Our target is a winged helix-turn-helix transcriptional regulator from an unclassified Candidatus Naiadarchaeales archaeon, possibly just one domain of it.

Target sequence: MKASELLEIIGDKYSAEILRVLHRRELNAIDIIRNTKIPPGVVYRKIHTLKNAGLIEIAGRPLTSANKRIWVFKSTIKASHIYYDGAKLKITIEKISGQKLSFED

Starting antibody Fv, heavy chain (H:) then light chain (L:), each numbered sequentially: VH: QVQLVQSGAEVKKPGSSVKVSCKASGGTFSNSTISWVRQAPGQGLEWMGRIMLIVDTTNYAQKFQGRVTITADKSTSTAYMELSSLRSEDTAVYYCARLLLSLDEEDGLEIYWGQGTLVTVSS VL: DIQMTQSPSSVSASVGDRVTITCRASQGIGYFEAWYQQTPGKAPKLLIYAVDTLASGVPSRFSGSGSGTDFTLTISSLQPEDFATYYCQQEDRSSETFGPGTKVDIK

Backbone model:
Amino acid sequence: MKASELLEIIGDKYSAEILRVLHRRELNAIDIIRNTKIPPGVVYRKIHTLKNAGLIEIAGRPLTSANKRIWVFKSTIKASHIYYDGAKLKITIEKISGQKLSFED
Amino acid sequence: QVQLVQSGAEVKKPGSSVKVSCKASGGTFSNSTISWVRQAPGQGLEWMGRIMLIVDTTNYAQKFQGRVTITADKSTSTAYMELSSLRSEDTAVYYCARLLLSLDEEDGLEIYWGQGTLVTVSS
Amino acid sequence: DIQMTQSPSSVSASVGDRVTITCRASQGIGYFEAWYQQTPGKAPKLLIYAVDTLASGVPSRFSGSGSGTDFTLTISSLQPEDFATYYCQQEDRSSETFGPGTKVDIK
């Protein structure tokens, strides 16, 4: 993934709000919607974008009373550092796991 | 399974109001987003507004602001759209549509539509 | 509210033809764009959401593309059941907007 693509994902207003609420606790989709007030269809798309980028993950799949395995999400990010030096864009992601990932265009 | 059944056709006089119901079955109603879309004879689709029951929030198209009221009764799993100060150009088929999404083992996004309710406004 | 336009307003086509419909938003809507199909006398049906994601049960001959303000629906090989009116829709704001529709008629 290019650093510019990652910047677009984390710089998106709705993605930032979802990451913020998931930084504090693990939430299913309904509770993400309640805590962010983002329209449900937008939440659906943003969850998939963030998951595919590795910025959130499924923390659990509890069984509900309706006999379905719902997804509970958590953020994987502890911090991100964005560096511009006029010639290149560099993004360093510090994961909650302690892993560090660097992206540079 | 998931169904939306709307109230029957209505004939109204100019200046009156109409309230169309949309009874939902299947899924958890309180997690629904219910939208209202109308279509005048021979014309395109026109979004009127929605109610997002998860957050008890309504939004209305600018054109209908002040004339439309969208509500829901969770105890009967029924949404309502009321349009006031009716004019002849409000003659249309009125649809309710329900957005359901699953971020679970089924992982999907679906929109279900009611059968439509013809409202005729004539003198 | 964001205005949506569509081109063409109608098209006459034969079974097997490739049909392309375009949609333009008055402001950038990112990827919050959808396509609906409506046959006469029936409720609309969701075909594509998020620009390019096919709804459940939609045949692969339908595809979507675009970004920002310009979006396209393509039917790669028109079938008899595809003669309908197609609407684009934006979902990026607190209110939603349909385009005026494109009627696809049998030639």
């Amino acid at each position: 993934m290019k650093a510019s693509e990652l910047l677009e994902i984390i710089g998106d207003k709705y993605s930032a709000e979802i990451l913020r609420v998931l930084h504090r606790r693990e939430l299913n989709a309904i509770d993400i919607i309640r805590n962010t007030k983002i329209p449900p269809g937008v939440v659906y798309r943003k969850i998939h974008t963030l998951k595919n980028a590795g910025l959130i993950e499924i923390a659990g799949r509890p069984l509900t009373s309706a006999n379905k395995r719902i997804w509970v999400f958590k953020s994987t990010i502890k911090a991100s550092h964005i560096y511009y030096d006029g010639a290149k864009l560099k993004i360093t992601i510090e994961k909650i796991s302690g892993q560090k990932l660097s992206f540079e265009d | 399974q998931v169904q939306l059944v709307q109230s029957g056709a209505e004939v109204k006089k100019p200046g009156s109001s109409v309230k169309v119901s949309c009874k939902a079955s299947g899924g958890t109603f309180s997690n629904s987003t219910i939208s209202w879309v109308r279509q005048a004879p021979g014309q395109g689709l026109e979004w009127m507004g929605r109610i997002m029951l998860i957050v008890d929030t309504t939004n209305y198209a600018q054109k209908f602001q002040g004339r439309v009221t969208i509500t829901a009764d969770k105890s009967t799993s029924t949404a309502y759209m009321e349009l006031s100060s009716l004019r002849s150009e409000d003659t249309a088929v009125y649809y309710c549509a329900r957005l359901l999404l699953s971020l679970d083992e089924e992982d999907g996004l679906e929109i279900y539509w009611g059968q439509g309710t013809l409202v005729t406004v004539s003198s | 509210d964001i205005q949506m336009t569509q081109s063409p307003s109608s098209v006459s086509a034969s079974v097997g033809d490739r049909v392309t419909i375009t949609c333009r938003a008055s402001q950038g809507i990112g990827y919050f764009e959808a396509w609906y199909q409506q046959t006469p006398g029936k409720a609309p049906k969701l075909l594509i959401y998020a620009v390019d994601t096919l709804a459940s049960g939609v045949p692969s001959r339908f595809s979507g593309s675009g970004s920002g303000t310009d979006f396209t629906l393509t039917i790669s090989s028109l079938q008899p059941e595809d003669f309908a009116t197609y609407y684009c829709q934006q979902e990026d704001r607190s209110s939603e907007t349909f385009g005026p529709g494109t009627k696809v008629d049998i030639k």

Every structure and every verdict here comes from computation: a prediction model judges how each change affects binding, and nothing has been tested at the bench.

Step 1 makes two mutations, H:D104E in CDR-H3 / L:R93D in CDR-L3. The pair underperforms the starting design in silico by a wide margin, so the start remains the best design so far. Before the change, H:D104 rests against target I70, while L:R93 has no lasting contact. Afterward the model no longer places the antibody with confidence, so there are no new contacts to read. Glutamate keeps the negative charge but is longer, and that extra length may fit poorly beside I70.

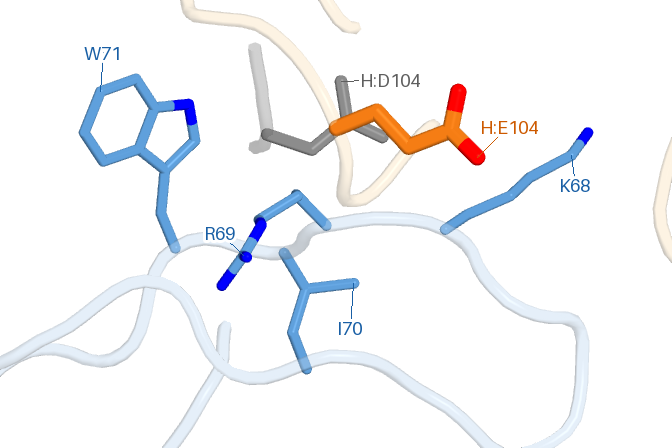
Close-up of H:D104E with target K68, R69, I70 and W71; the old side chain is gray, the new one orange and the target blue. Throughout, dashed lines are the polar contacts of just the one model drawn; the description keeps to bonds found in a majority of the models.

Step 2 stays in CDR-H3 with H:E105T / H:G108I. Predicted affinity is far lower, and the best design so far is still the start. There, H:E105 lies along target R69 and shares a backbone-to-backbone hydrogen bond with it, and H:G108 only grazes Y44. With both mutations in place, the predicted pose dissolves. One likely factor is charge: threonine has none to offer the basic R69. The two changes come together, though, so neither can be blamed alone.

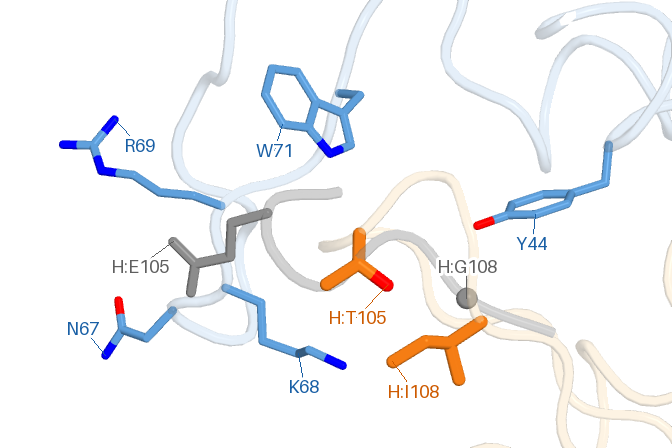
Close-up of H:E105T and H:G108I with target Y44, N67, K68, R69 and W71.

Step 3 tries H:L99Y in CDR-H3 / L:E91D in CDR-L3. This design, too, underperforms heavily in silico, and the start is kept. H:L99 is a greasy side chain sitting on target P40, and L:E91 brushes V42. The model finds no trustworthy arrangement for the mutant. Perhaps tyrosine, larger and carrying a polar hydroxyl, does not fit where leucine did, but the shorter L:D91 could also contribute.

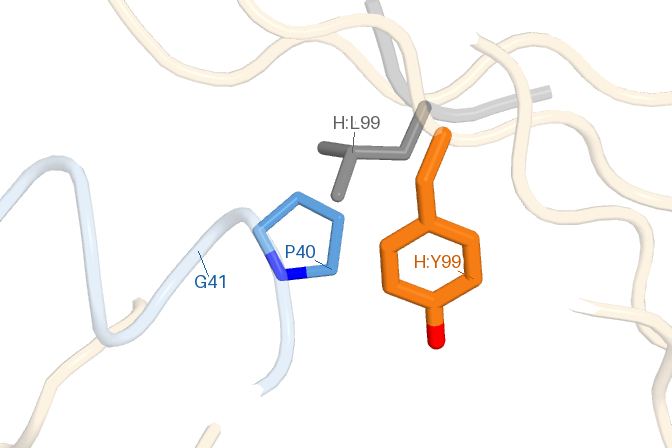
Close-up of H:L99Y with target P40 and G41.

Step 4 combines H:L101I in CDR-H3 / L:R93D in CDR-L3. It outperforms the start by a wide margin in silico, and both mutations are carried forward in a new best design so far. H:I101 covers the same two target residues as the leucine before it, P40 and Y44. L:D93 has no steady contact in this model, and the one listed gain is L:F32 settling on R45. Contacts this similar don't account for so large a jump. What we can say is that L:R93D, also present in step 1, is tolerated beside H:L101I.

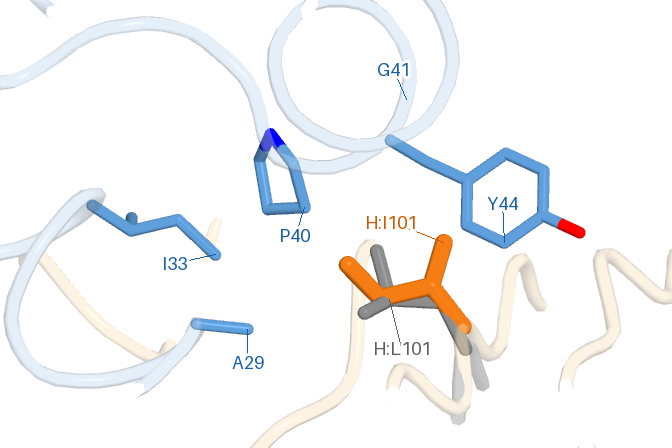
Close-up of H:L101I with target A29, I33, P40, G41 and Y44.

Step 5 brings three mutations, H:N31P / H:T33Y in CDR-H1 / L:Y49F in the light-chain framework. Predicted affinity drops sharply, and the step 4 design stays in place. In that design H:N31 lies on target I30, H:T33 skims P40, and L:Y49 skims Y44. None of these contacts can be followed into the mutant, because its pose is not reliable. A plausible culprit is bulk, since tyrosine is much larger than the threonine it replaces, but three changes at once leave the cause open.

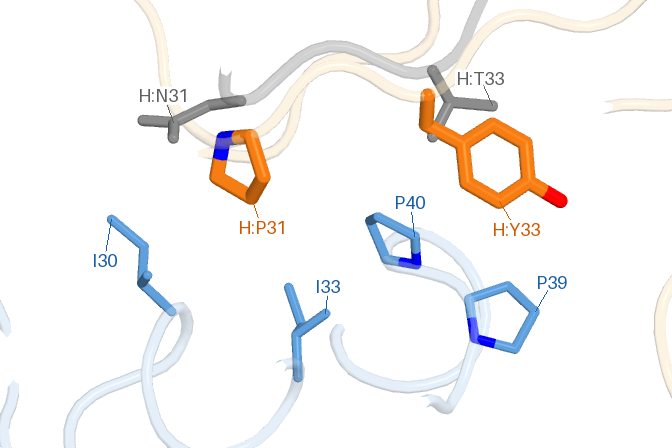
Close-up of H:T33Y and H:N31P with target I30, I33, P39 and P40.

Step 6 puts three mutations into CDR-H3: H:D104E / H:G108Y / H:L109K. It underperforms by a wide margin in silico, leaving the best design so far unchanged. Here H:D104 leans on target I70, H:G108 just reaches Y44, and H:L109 packs against Y44. The model loses confidence in the whole arrangement. Replacing a greasy leucine with a charged lysine against the ring of Y44 probably costs something, though the other two mutations are equally under suspicion.

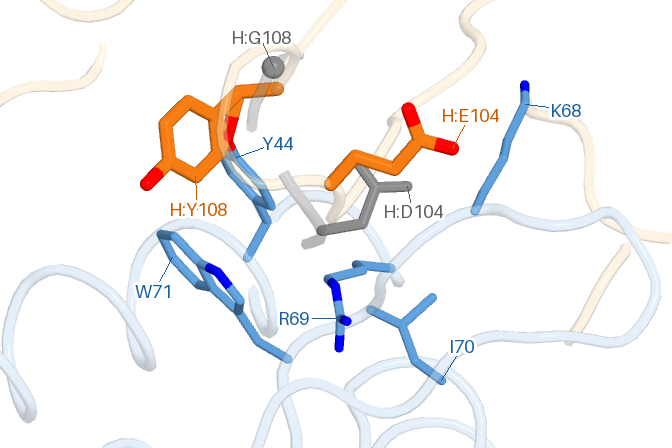
Close-up of H:D104E and H:G108Y with target Y44, K68, R69, I70 and W71.

Step 7 moves to the light chain with L:V51L in CDR-L2 / L:E96V in CDR-L3. Predicted affinity is higher, and both mutations join the best design so far. Neither site does much directly: L:L51 now brushes target R45, and L:V96 touches nothing steadily, as before. Around them, H:R50 settles on P39, H:I54 on R34 and L:Y31 on Y14. Against that, L:F32 leaves R45 and K46, and L:E91 gives up a salt bridge with R45. With gains and losses this mixed, the contacts don't clearly explain the improvement.

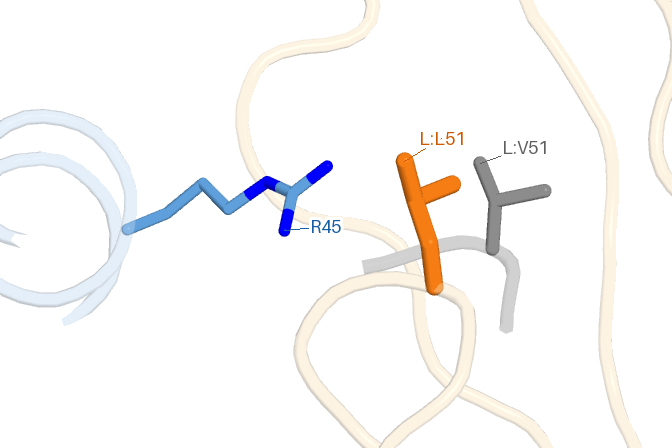
Close-up of L:V51L with target R45.

Step 8 mutates only the heavy chain: H:N31D in CDR-H1 / H:D104E / H:E110Q in CDR-H3. The result underperforms badly in silico, and the step 7 design is kept. This time the pose can be read. H:D31 keeps its place on target I30 and adds a salt bridge with R34. H:E104 swaps I70 for K68 and R69, while position 110 has no steady contact either way. Nearby, H:E105 loses its backbone hydrogen bond with R69, H:E106 its salt bridge with K68, and H:D107 its hydrogen bond to Y44. One new charge pair apparently doesn't repay those losses.

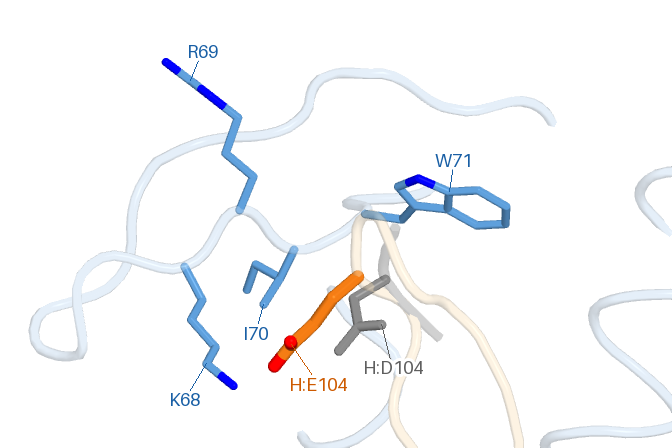
Close-up of H:D104E with target K68, R69, I70 and W71.

Step 9 keeps two of those mutations, H:N31D / H:D104E, and leaves H:E110 alone. Predicted affinity is again far lower, so nothing is carried forward. The salt bridge from H:D31 to target R34 is back. H:E104 packs on K68, and its backbone hydrogen-bonds to W71. But H:L103 pulls away from I47 and F73, and H:E105 again loses its backbone bond with R69. Weaker greasy packing by H:L103 may be part of the cost. Steps 8 and 9 fail alike, so H:E110Q isn't needed for the failure.

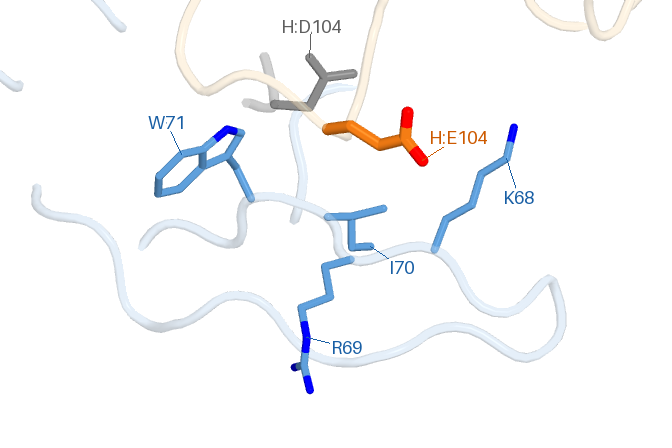
Close-up of H:D104E with target K68, R69, I70 and W71.

Step 10 pairs H:S102N / H:D104E, both in CDR-H3. It performs about level with the best design so far in silico, which therefore stays as it is. H:N102 only grazes target Y44, just as the serine did, and H:E104 makes the same contacts with K68 and W71 as in step 9. H:L99 gains P40, H:I101 gains I30 and H:L103 gains N28. In exchange, H:M52 loses P40, and H:L103 loses Y44 and I47. These trades may roughly cancel.

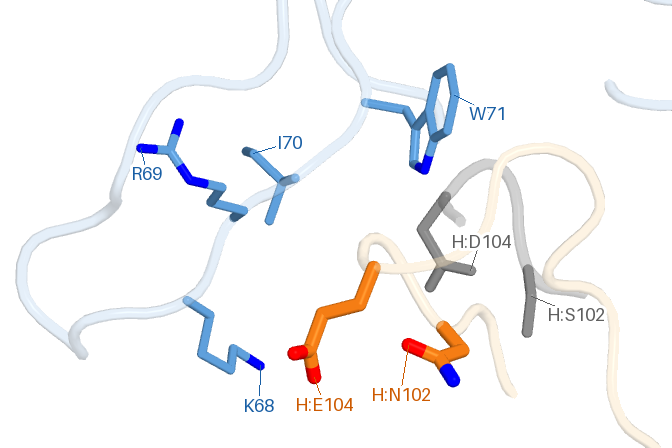
Close-up of H:D104E and H:S102N with target K68, R69, I70 and W71.

Step 11 makes H:I101M / H:D107N, again in CDR-H3. The design underperforms by a wide margin in silico, and we keep the step 7 version. Methionine actually touches more of the target, adding A29 and I33 to P40 and Y44. H:N107, however, has no steady contact, where H:D107 had hydrogen bonds to Y44 and H48 and packing on W71. H:D104 also leaves I70, H:E105 trades its backbone bond with R69 for a salt bridge with R61, and H:E106 lets go of K68. Losing the negative charge at 107 may well matter, although the two mutations aren't separated.

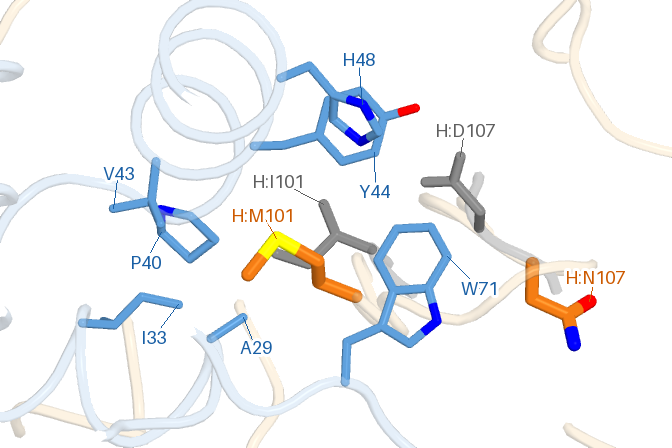
Close-up of H:I101M and H:D107N with target A29, I33, P40, V43, Y44, H48 and W71.

Step 12 tests H:D104E / H:G108Y, without the lysine of step 6. Predicted affinity is much lower, and the best design so far holds. H:E104 gives up target I70 and keeps only a backbone hydrogen bond to W71. Tyrosine at 108, for all its size, still just grazes Y44. H:E106 also loses its salt bridge with K68, and that lost charge pair is a reasonable part of the explanation.

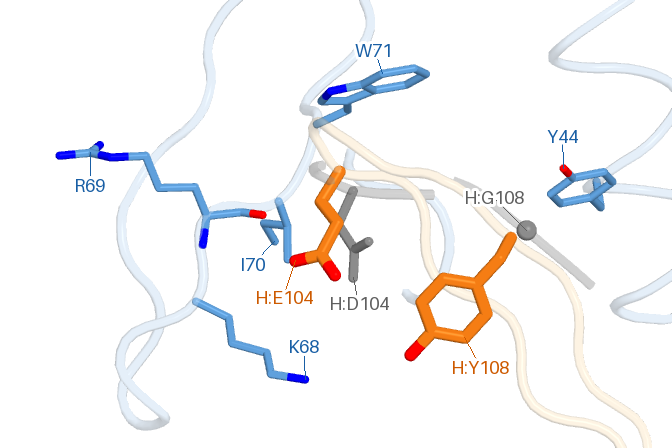
Close-up of H:D104E and H:G108Y with target Y44, K68, R69, I70 and W71.

Step 13 joins H:V55Y in CDR-H2 / H:G108V in CDR-H3. It underperforms heavily in silico, and neither mutation is kept. H:V55 nestles between target I33 and K37, and H:G108 barely meets Y44. In the mutant the model can't settle on a pose. Both replacements are bulkier than what they replace, so crowding is a fair guess, but no more than that.

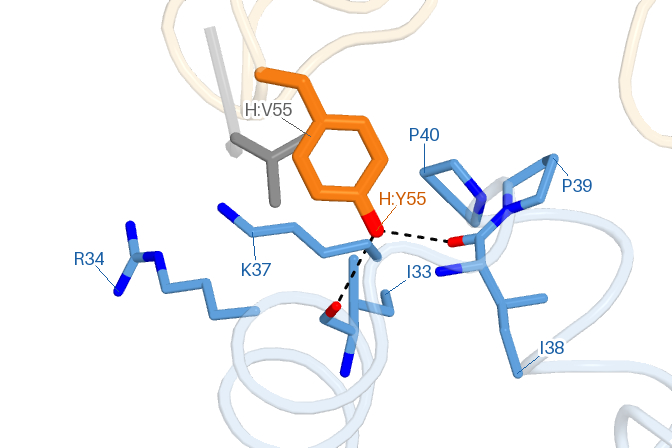
Close-up of H:V55Y with target I33, R34, K37, I38, P39 and P40.

Step 14 combines H:N31D / H:S102N / H:D104E. In silico it comes out about even with the best design so far, which is retained. Compare step 9: the only difference is H:S102N, and with it the large predicted penalty disappears. Yet H:N102 still only skims target Y44, so its own contacts don't tell us why. Compare step 10: adding H:N31D brings the salt bridge with R34 but no clear gain. A new charge pair on the screen is not automatically a better binder.

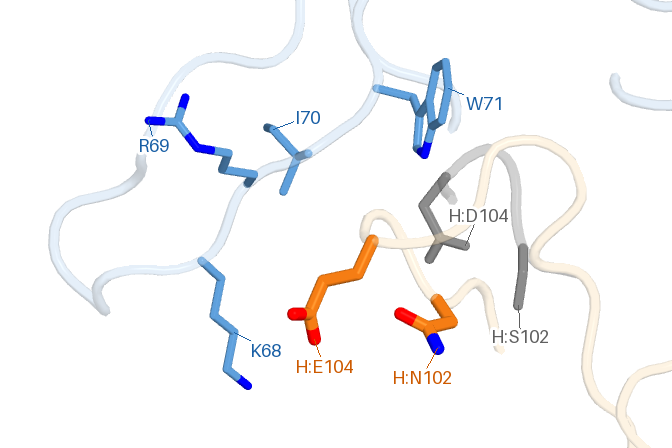
Close-up of H:D104E and H:S102N with target K68, R69, I70 and W71.

Step 15 spans both chains: H:S102T in CDR-H3 / L:F32N in CDR-L1 / L:D93L in CDR-L3. Predicted affinity is lower, plainly though not drastically, and the best design so far stays. In that design L:D93 has a salt bridge with target K13 and hydrogen bonds with Y14. Leucine packs on Y14 and P39 instead, but it has no charge to pair with K13, which probably hurts. L:N32 also slips off G41 and merely brushes V42, so the blame may be shared.

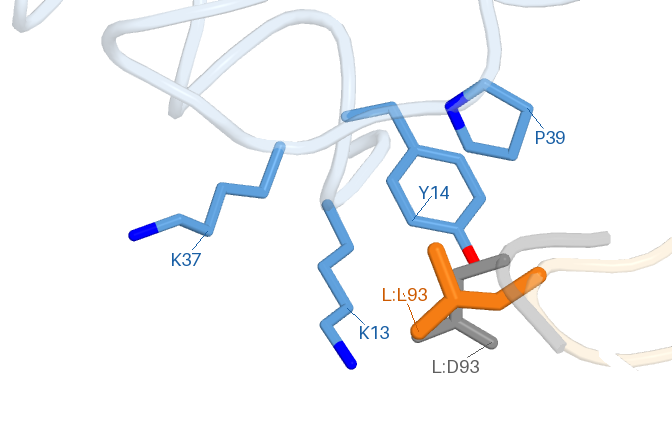
Close-up of L:D93L with target K13, Y14, K37 and P39.

Step 16 makes two conservative-looking mutations, H:R50K in CDR-H2 / L:F32L in CDR-L1. The design underperforms by a wide margin in silico, and both are dropped. L:L32 still sits on target G41, but H:K50 only grazes P39, where arginine packs properly, and H:E106 loses its salt bridge with K68. Lysine keeps the positive charge, so charge at 50 isn't the whole story; the weaker packing may be.

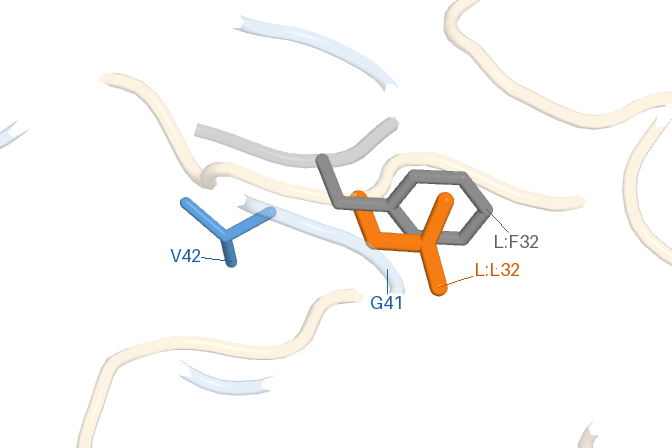
Close-up of L:F32L with target G41 and V42.

Step 17 makes H:L100V / H:E105D in CDR-H3 / L:G30S in CDR-L1. It outperforms the best design so far in silico, and all three mutations are carried forward. H:D105 keeps the backbone bond with target R69, packs on it, and adds a salt bridge with R61 and a hydrogen bond to W71. H:V100 touches nothing steadily, L:S30 grazes R45, H:L99 gains P40, and L:D93 loses its packing on Y14. The shorter acid seems to suit this basic corner, though the trio was never split.

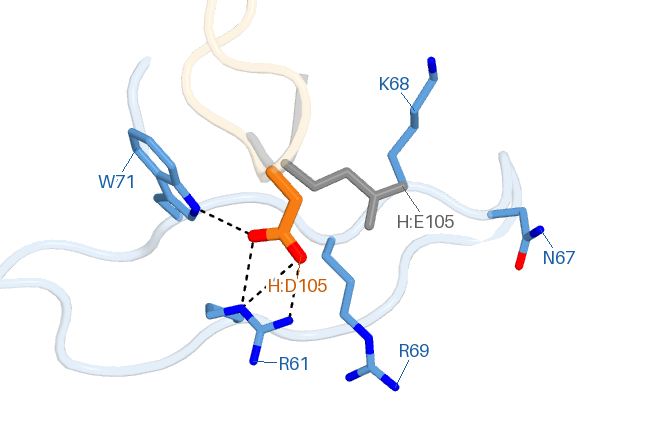
Close-up of H:E105D with target R61, N67, K68, R69 and W71.

So the step 17 design is the overall best, predicted to be far better than the start. It carries H:L100V / H:L101I / H:E105D / L:G30S / L:V51L / L:R93D / L:E96V.

Final design, heavy chain then light chain: VH: QVQLVQSGAEVKKPGSSVKVSCKASGGTFSNSTISWVRQAPGQGLEWMGRIMLIVDTTNYAQKFQGRVTITADKSTSTAYMELSSLRSEDTAVYYCARLVISLDDEDGLEIYWGQGTLVTVSS VL: DIQMTQSPSSVSASVGDRVTITCRASQGISYFEAWYQQTPGKAPKLLIYALDTLASGVPSRFSGSGSGTDFTLTISSLQPEDFATYYCQQEDDSSVTFGPGTKVDIK

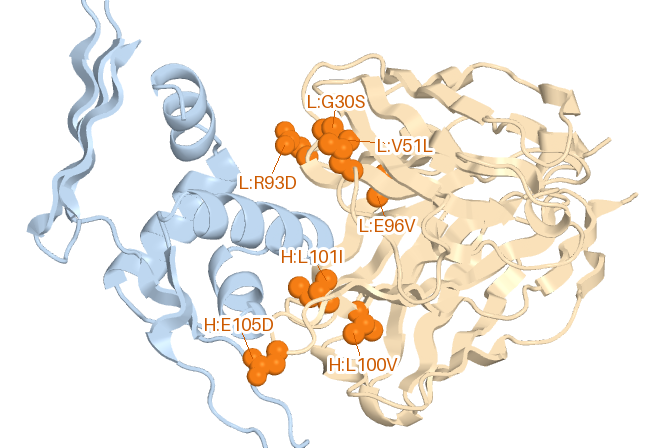
The whole final complex, with the target pale blue, the binder pale orange and the side chains that differ from the start shown as orange spheres.

What does this target want from a binder? The predictions favor a greasy center framed by acids. In the center, H:L103 fills a pocket lined by target A29, Y44, I47, W71 and F73, while H:L99 and H:I101 cover P40. Aliphatic side chains look right here; tyrosine at 99 and methionine at 101 both appear in failing pairs.

Around that center the target is basic, and acids answer it: H:D105 for R61 and R69, H:E106 for K68, L:E33 for R45 and L:D93 for K13. H:D107 reaches Y44 and H48. Acids aren't interchangeable, however. Aspartate sits in the best design at 105, and at 104 glutamate only breaks even when H:S102N comes with it.

At the edges, the predictions favor keeping arginine at H:50, valine at H:55 and phenylalanine at L:32, though each was only changed alongside something else. H:G108 is best left as glycine: isoleucine, tyrosine and valine all turn up in designs that fall far behind, again never alone. Above all, judge a new contact by what the rest of the interface gives up for it.